# Reading a minibinder's interface with a tautomerase-like protein

A phenylalanine near the end of the target chain offers a binder a broad aromatic surface. It belongs to a largely nonpolar helix, beside loops that present backbone groups and acidic side chains. The target is a 4-oxalocrotonate tautomerase-like domain-containing protein from Streptosporangiales, and its partner here is a 79-residue helical minibinder.

Target sequence: MPFVEVFAPHGALRADQRARLSEELVAEVMQVEGAPDTAAARSISWLVFQDVDAWSVGGRAVTADEPVRYLVRVSVPAGSLDDDQRAEMVRRVTAVLAKVDDDPDRLYAEPAAWVHIVEIQDGGWGAMGRVVRLPDIVNFVFEQPA

Starting binder: MEELSEEEREKRRRQAKAALKYLIRLAVDFMRKHGREAAEEFVDLVSDLIKSGTPYDEIIKIAMEFYKEYEKKREKKQQ

Here is the predicted structure of the unmutated complex.
């Protein structure tokens, strides 16, 4: 059940870059989380783009001729990841960004791409008009009868 | 007896790994909510199914049925 947000300046990403991010980020995030390879698991693995109109660094507005900066936020249910999985998440998300960026080496040389891993506390995730917990997730992603 | 392709064998290995990760998470969740004795019953059930060669998709089904039935029993005791 991951929710992925890709923050970048408005207009910074081409349609082909967005398509590649949508496919590859979701695939990598699902693998790190350990999701089963089911249509149900894919249907609740979401990615959105958050186009940002204004970006400030150190209190100064970023101009359009500066290199692109990214924030990728990955929200997962609490208990989904251990420390090794969090480290792997950061590595894989950065690697996918590097595949689409025009100057990928800078993503490793400078703090130009941030990855936030957000754990949603048990009881803090709703769907279908109710609170969704681990047993509900398991039944859904393994396509079990309700 | 049909031989599985390498792709199909790899898919089954991934599905088994995913199932095992979730079974571990369910056992931890079970311990937090219902205590050590309940978690040990859950683990014993899963262990016996693994030893018997039960497919992991069926293990998930049985484990979730056990989880549901255990919660029903607890609710009746509290009423």
């Amino acid at each position: 059940m991951p929710f992925v947000e890709v923050f970048a300046p408005h207009g910074a990403l081409r349609a082909d870059q967005r398509a590649r991010l949508s496919e590859e980020l979701v695939a990598e995030v699902m693998q790190v989380e350990g999701a089963p390879d089911t249509a149900a698991a894919r249907s609740i693995s979401w990615l959105v783009f958050q186009d940002v109109d204004a970006w400030s660094v150190g209190g100064r507005a970023v101009t359009a001729d500066e290199p692109v900066r990214y924030l990728v936020r990955v929200s997962v249910p609490a208990g989904s990841l251990d420390d090794d999985q969090r480290a792997e998440m950061v590595r894989r998300v950065t690697a996918v960004l590097a595949k689409v960026d025009d100057d990928p080496d800078r993503l490793y040389a400078e703090p130009a791409a941030w990855v936030h891993i957000v754990e949603i506390q048990d009881g803090g995730w709703g769907a279908m008009g109710r609170v969704v917990r681990l047993p509900d997730i398991v039944n859904f992603v393994f396509e079990q009868p309700a | 007896m049909e031989e599985l392709s390498e792709e199909e064998r790899e898919k089954r290995r991934r599905q088994a790994k995913a199932a095992l990760k979730y079974l571990i998470r369910l056992a931890v969740d079970f311990m937090r909510k219902h205590g050590r004795e309940a978690a040990e019953e859950f683990v014993d059930l899963v262990s016996d199914l693994i030893k018997s060669g039960t497919p992991y998709d069926e293990i998930i089904k049985i484990a979730m049925e056990f989880y549901k039935e255990y919660e029903k029993k607890r609710e009746k005791k509290q009423q």

All structures and effects on binding are a prediction model's presumably reasonable guesses, not measurements.

The binder's first and third helices meet the target helix running from Leu134 to that phenylalanine, Phe142. Every substitution is made in the binder, and each mutant is compared with the parent sequence, meaning the best design so far.

## The edges of the target helix

What happens with proline in place of Arg25, glutamine in place of Lys33 and isoleucine in place of Lys61?

Result: The mutant is predicted to bind far worse, and no reliable complex emerges. Arg25 hydrogen-bonds to target Gly79 and Ser80, whereas both lysines only graze the target. Proline probably costs those bonds and distorts the first helix, though its effect is not isolated.

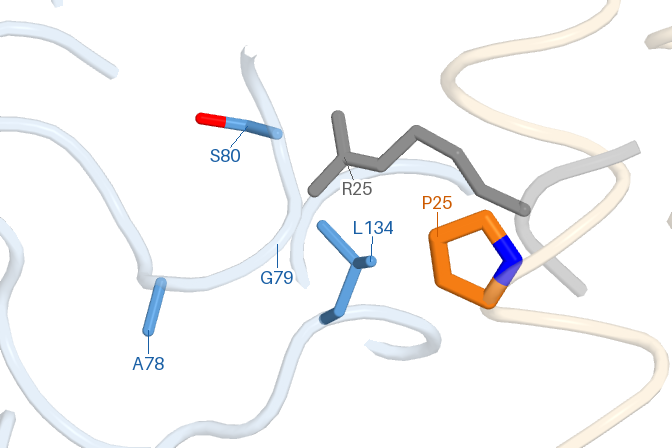
Proline in place of Arg25 near target Gly79, Ser80 and Leu134, with the old side chain gray, the new one orange and target residues blue. In every panel, a dashed line is a polar contact in that particular model; the text counts only contacts that most of the models share.

What about tyrosine in place of Asp29, with glutamine in place of Asp57?

Result: Predicted binding is about the same. Tyrosine removes a negative charge near target Asp122 and extends contact from target Leu134 to Arg133 and Pro135, while position 57 loses a marginal contact. Neither substitution is kept.

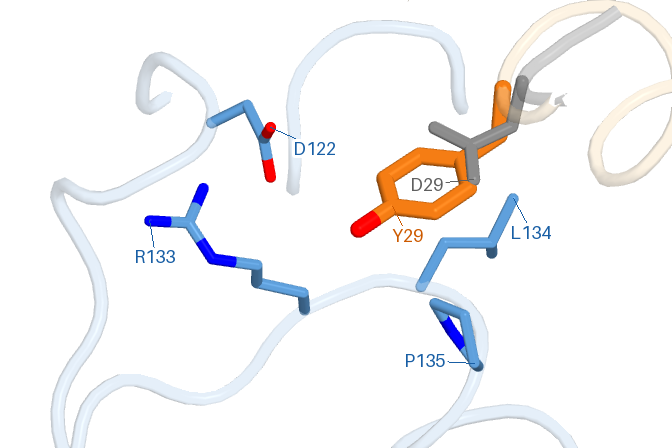
Tyrosine in place of Asp29, beside target Asp122, Arg133, Leu134 and Pro135.

How does the binder fare with alanine in place of Ser52 and phenylalanine in place of Lys68?

Result: The modelled interaction is essentially unchanged, and the parent sequence stays. Position 52 makes no lasting contact either way. Phe68 rests on target Pro135, so an added nonpolar contact need not bring a net gain.

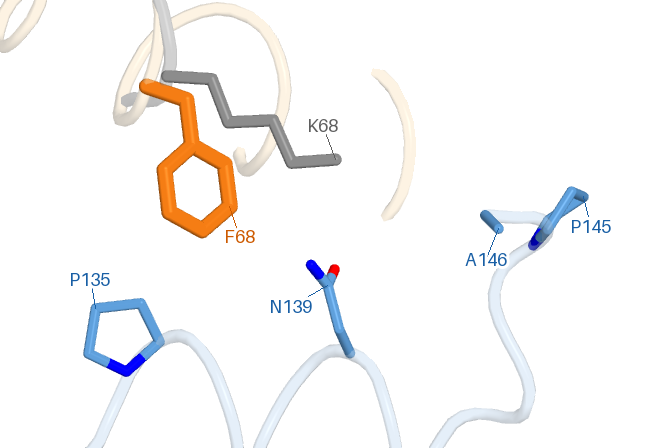
Phenylalanine in place of Lys68, with target Pro135, Asn139, Pro145 and Ala146.

Suppose we put asparagine in place of Lys21, together with tyrosine in place of Asp29?

Result: This pair is predicted to strengthen binding, and both enter the parent sequence. Lys21 hardly meets the target, but Asn21 hydrogen-bonds to the backbone of target Glu33 and Gly34. Tyr29 covers target Leu134 and Pro135. Since the earlier tyrosine mutant makes no difference, asparagine is the likelier contributor.

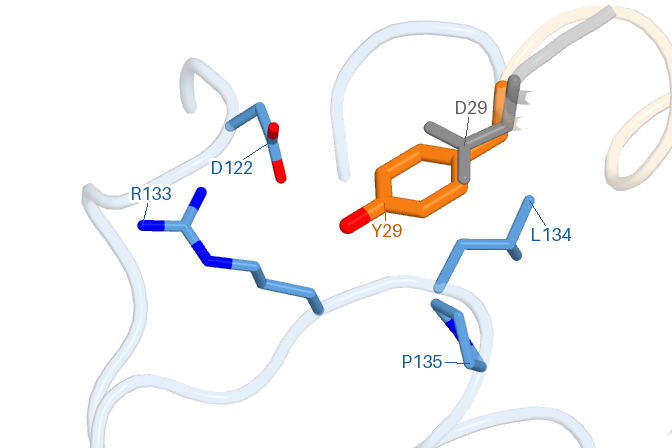
Tyrosine in place of Asp29, shown with target Asp122, Arg133, Leu134 and Pro135.

What follows from glutamine in place of Arg25 and tryptophan in place of Lys61?

Result: The modelled interaction gets weaker. Tryptophan spreads over target Asn139 and Phe142 through Pro145, bonding to the backbone of Glu143. Glutamine, however, loses arginine's hydrogen bond to target Ser80 and its contact with Leu134. That loss may outweigh anything gained along the target's tail.

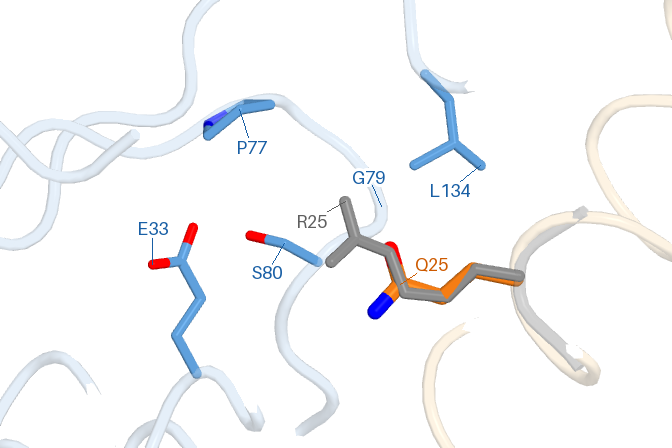
Glutamine in place of Arg25, near target Gly79, Ser80 and Leu134.

What do you expect from tyrosine in place of Gln15, alanine in place of Leu26 and phenylalanine in place of Ile60?

Result: Predicted binding is far weaker, with no dependable placement of the binder. In the parent sequence, Leu26 sits against target Leu134, Pro135 and Val138, and Ile60 against target Phe142 and Gln144; Gln15 has no stable partner. Alanine may leave a hollow and phenylalanine may crowd, but the effects cannot be separated.

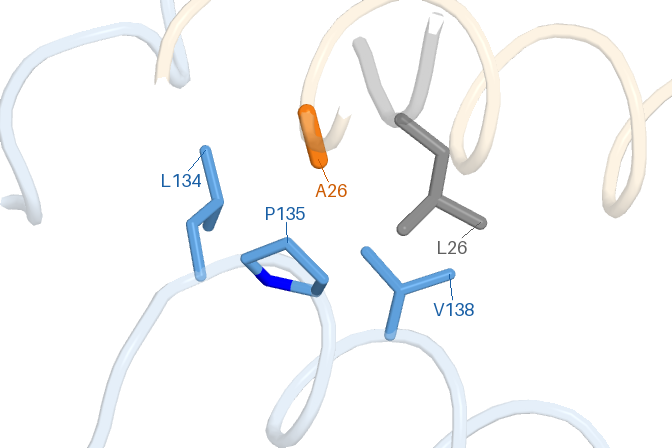
Alanine in place of Leu26, facing target Leu134, Pro135 and Val138.

## The loop around target Pro36

How about valine in place of Arg14 and asparagine in place of Ala18?

Result: This mutant is expected to be a weaker binder. The salt bridge from Arg14 to target Asp37 disappears. Position 18 trades target Pro36 for Gly34, and binder Asn21 loses its bond to that glycine, which suggests that the larger side chain disturbs the fit against the loop.

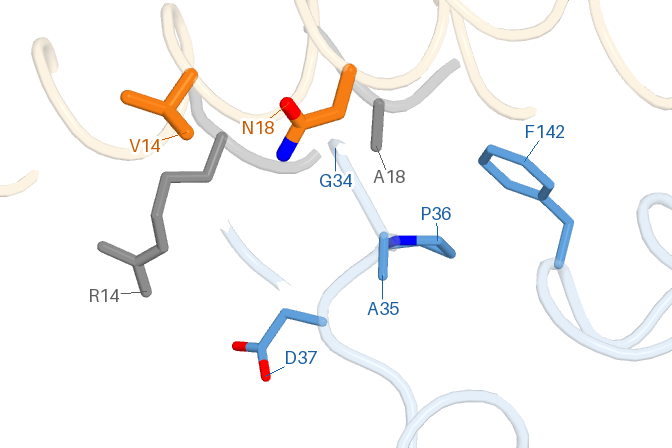
Valine in place of Arg14 and asparagine in place of Ala18, along target Gly34 through Asp37.

## The face from target Leu134 to Phe142

What comes of phenylalanine in place of Tyr29 and aspartate in place of Met64?

Result: The pair is predicted to weaken binding greatly, leaving the binder's position uncertain. Phenylalanine retains the ring that covers target Leu134 and Pro135. Aspartate is the likelier cause, because it brings a charge to where methionine lies against target Pro135 and Val138, which cannot compensate for its lost water.

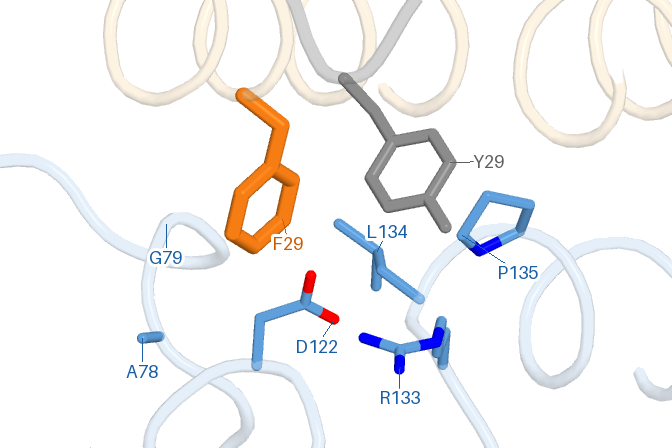
Phenylalanine in place of Tyr29, near target Arg133, Leu134 and Pro135.

And serine in place of Ala19, with glutamine in place of both Tyr29 and Lys68?

Result: The mutant is predicted to bind much worse, and no trustworthy arrangement is found. Ala19 touches target Phe142 and Tyr29 meets target Leu134 and Pro135, while Lys68 is peripheral. Making two nonpolar contacts more polar plausibly explains the decline.

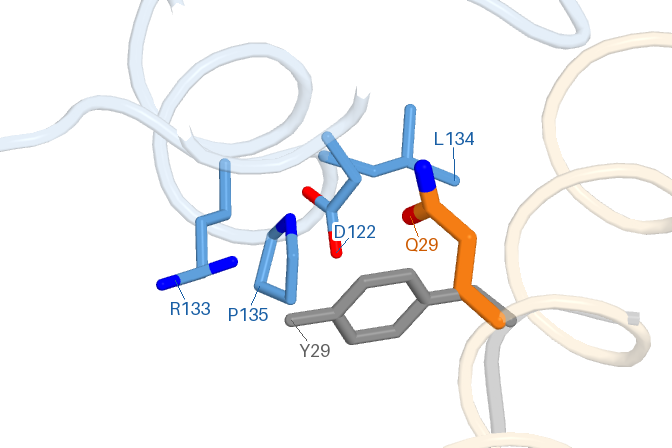
Glutamine in place of Tyr29, overlaid on the parent sequence's pose beside target Leu134 and Pro135.

What is the effect of phenylalanine in place of Ala19 and asparagine in place of Tyr67?

Result: Together they are predicted to weaken binding. Despite its size, Phe19 only brushes target Phe142, where alanine sits snugly. Asn67 still reaches target Pro135 but offers no ring to lay over it. Either change could be responsible.

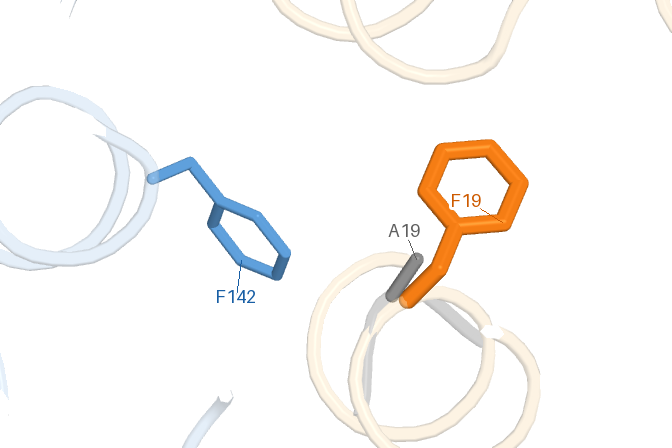
Phenylalanine in place of Ala19, next to target Phe142.

## Target Asp37, its loop and the neighbouring helix

What if two amides swap, with asparagine in place of Gln15 and glutamine in place of Asn21?

Result: The modelled interaction gets stronger, and this mutant becomes the parent sequence. Unlike Gln15, Asn15 settles against target Pro36 and Asp37 and bonds to the latter's backbone. Gln21 keeps the backbone bond to target Glu33 but drops the one to Gly34. Binder Lys11 and Arg14 now lean on target Asp37, with Arg14 exchanging its salt bridge for a bond to the target's Ala35 backbone. The gain probably comes from this rearrangement around position 15.

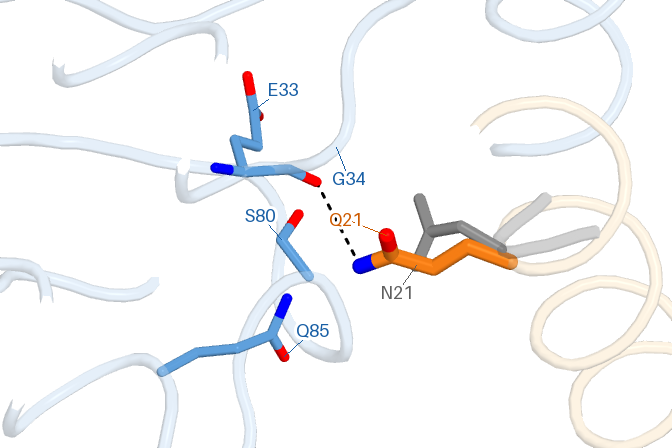
Glutamine in place of Asn21, among target Glu33, Gly34, Ser80 and Gln85.

How does isoleucine do in place of both Tyr29 and Met64?

Result: The mutant is expected to be a far weaker binder. Ile29 still touches target Leu134, and Ile64 target Val138 and Asn139, but both lose Pro135. A short, branched side chain apparently lacks the necessary reach, even though it is hydrophobic.

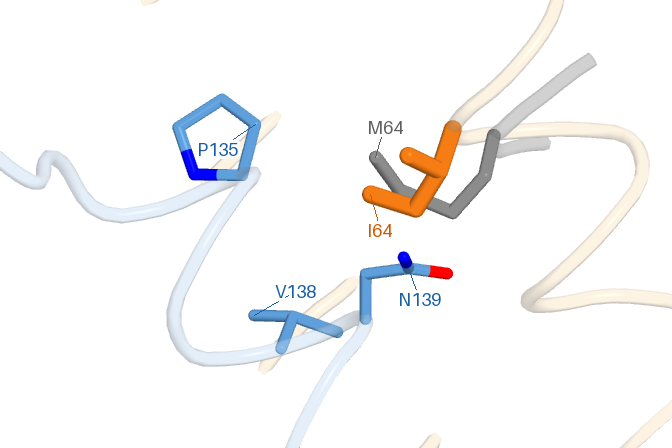
Isoleucine in place of Met64, opposite target Pro135, Val138 and Asn139.

What about glutamate in place of Lys11 and lysine in place of Asn15?

Result: The modelled interaction gets much weaker. Neither new residue holds a contact with the target, and binder Arg14 lets go of target Ala35 and Asp37. Glutamate may be repelled by that aspartate, and lysine seems unable to reproduce asparagine's close backbone bond.

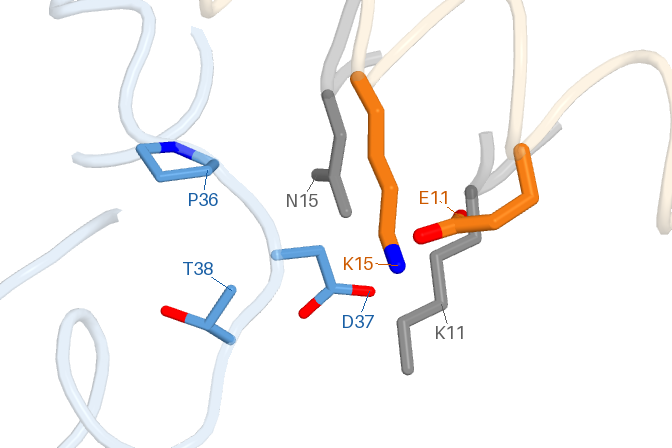
Glutamate in place of Lys11 and lysine in place of Asn15, by target Pro36, Asp37 and Thr38.

Where do valine in place of Ala19, methionine in place of Gln21 and aspartate in place of Tyr67 lead?

Result: They are predicted to weaken binding sharply, and the complex cannot be modelled with confidence. Valine may crowd target Phe142, methionine cannot replace the amide's bond to target Glu33, and aspartate puts a charge by target Pro135. Any of these could contribute.

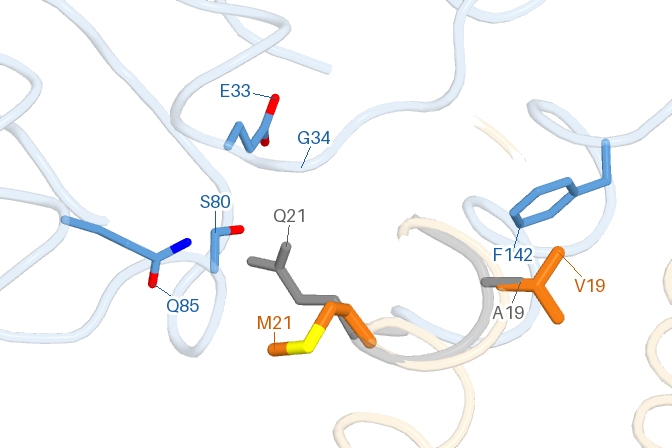
Methionine in place of Gln21 and valine in place of Ala19, with target Glu33, Gly34 and Phe142.

## The polar rim

What happens with arginine in place of Lys61 and alanine in place of Glu69?

Result: The mutant is predicted to bind about as well, and is not carried forward. Arginine skims target Gln144 just as lysine does, and position 69 stays out of contact. Binder Arg25 shifts from target Glu33 toward Gly79 and Leu134 without evident benefit.

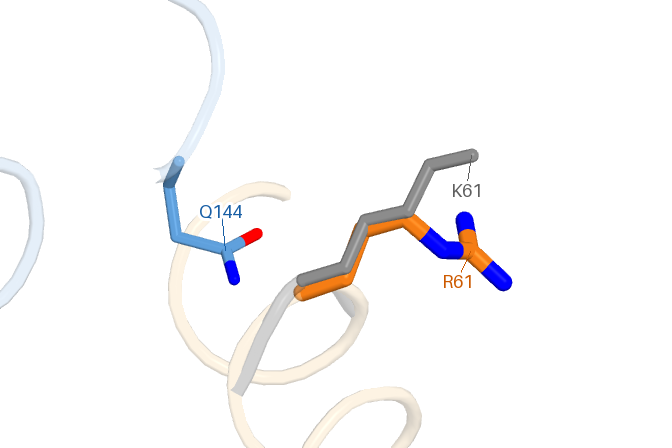
Arginine in place of Lys61, beside target Gln144.

What would you guess for phenylalanine in place of Arg14 and arginine in place of Tyr29?

Result: A far weaker binder is expected, with no convincing bound structure. Phenylalanine's side chain cannot make arginine's hydrogen bond to target Ala35, and Arg29 replaces the ring over target Leu134 and Pro135 with a flexible, charged chain. Both patches may suffer.

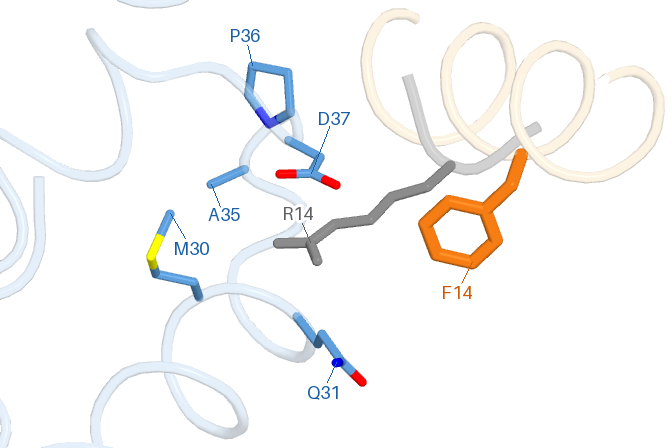
Phenylalanine in place of Arg14, superimposed on the parent sequence's pose near target Ala35, Pro36 and Asp37.

How does the binder respond to asparagine in place of Gln21, lysine in place of Ile24 and arginine in place of Lys61?

Result: It is predicted to bind better, and all three are kept. Asn21 retains the bond to target Glu33, Lys24 has no lasting partner, and Arg61 only grazes target Gln144. Binder Arg25 shifts just as it does in the earlier, neutral Arg61 mutant, so the contacts do not explain the gain.

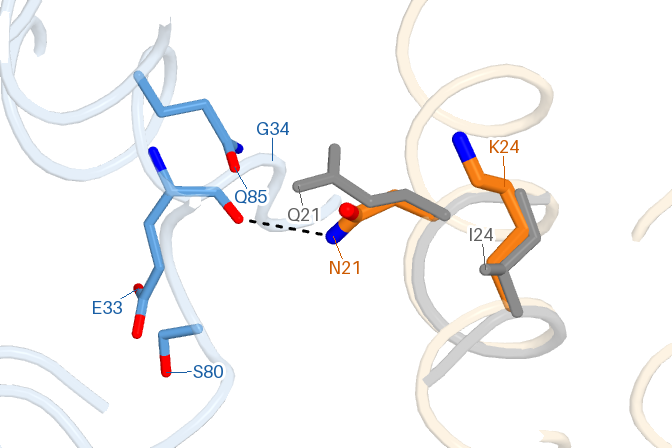
Asparagine in place of Gln21 and lysine in place of Ile24, with target Glu33, Gly34, Ser80 and Gln85.

## The whole interface

That last mutant is the best design overall, with a confidently modelled interface and far stronger predicted binding than the start. It carries the new residues Asn15, Asn21, Lys24, Tyr29 and Arg61.

Final binder: MEELSEEEREKRRRNAKAALNYLKRLAVYFMRKHGREAAEEFVDLVSDLIKSGTPYDEIIRIAMEFYKEYEKKREKKQQ

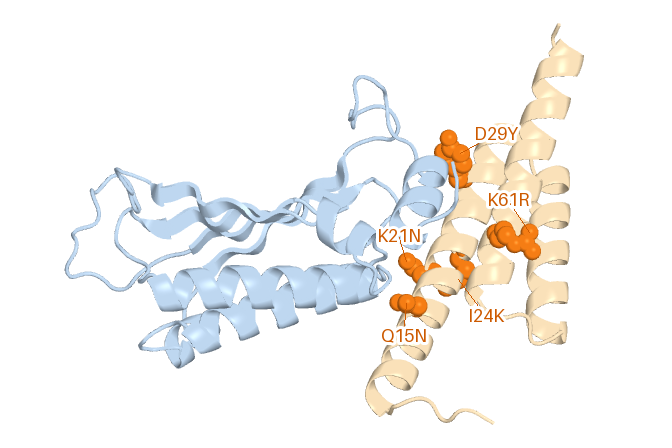
The final complex, with the target pale blue, the binder pale orange and side chains that differ from the start as orange spheres.

So what does this target want? Against its helix, the predictions favor a closely fitted nonpolar surface: small alanines at binder positions 18 and 19 beside target Phe142, Tyr22 and Leu26 along the helix face, and Ile60 near its end. Around target Pro135 they favor side chains with reach, such as binder Tyr29, Met64 and Tyr67.

At the target's loops, they favor hydrogen bonds to the backbone: Asn15 to target Asp37, an amide at position 21 to target Glu33, and Arg25 to target Gly79. Basic residues complement the acidic spots, with binder Lys11 and Arg14 at target Asp37 and binder Arg32 at target Asp122.

The predictions disfavor proline within the first helix, bulk at positions 18 and 19, charged or shortened side chains on the nonpolar face, and an acid near target Asp37. Extra aromatic contacts at the rim bring no net predicted gain. Because every mutant combines substitutions, each of these preferences remains an inference.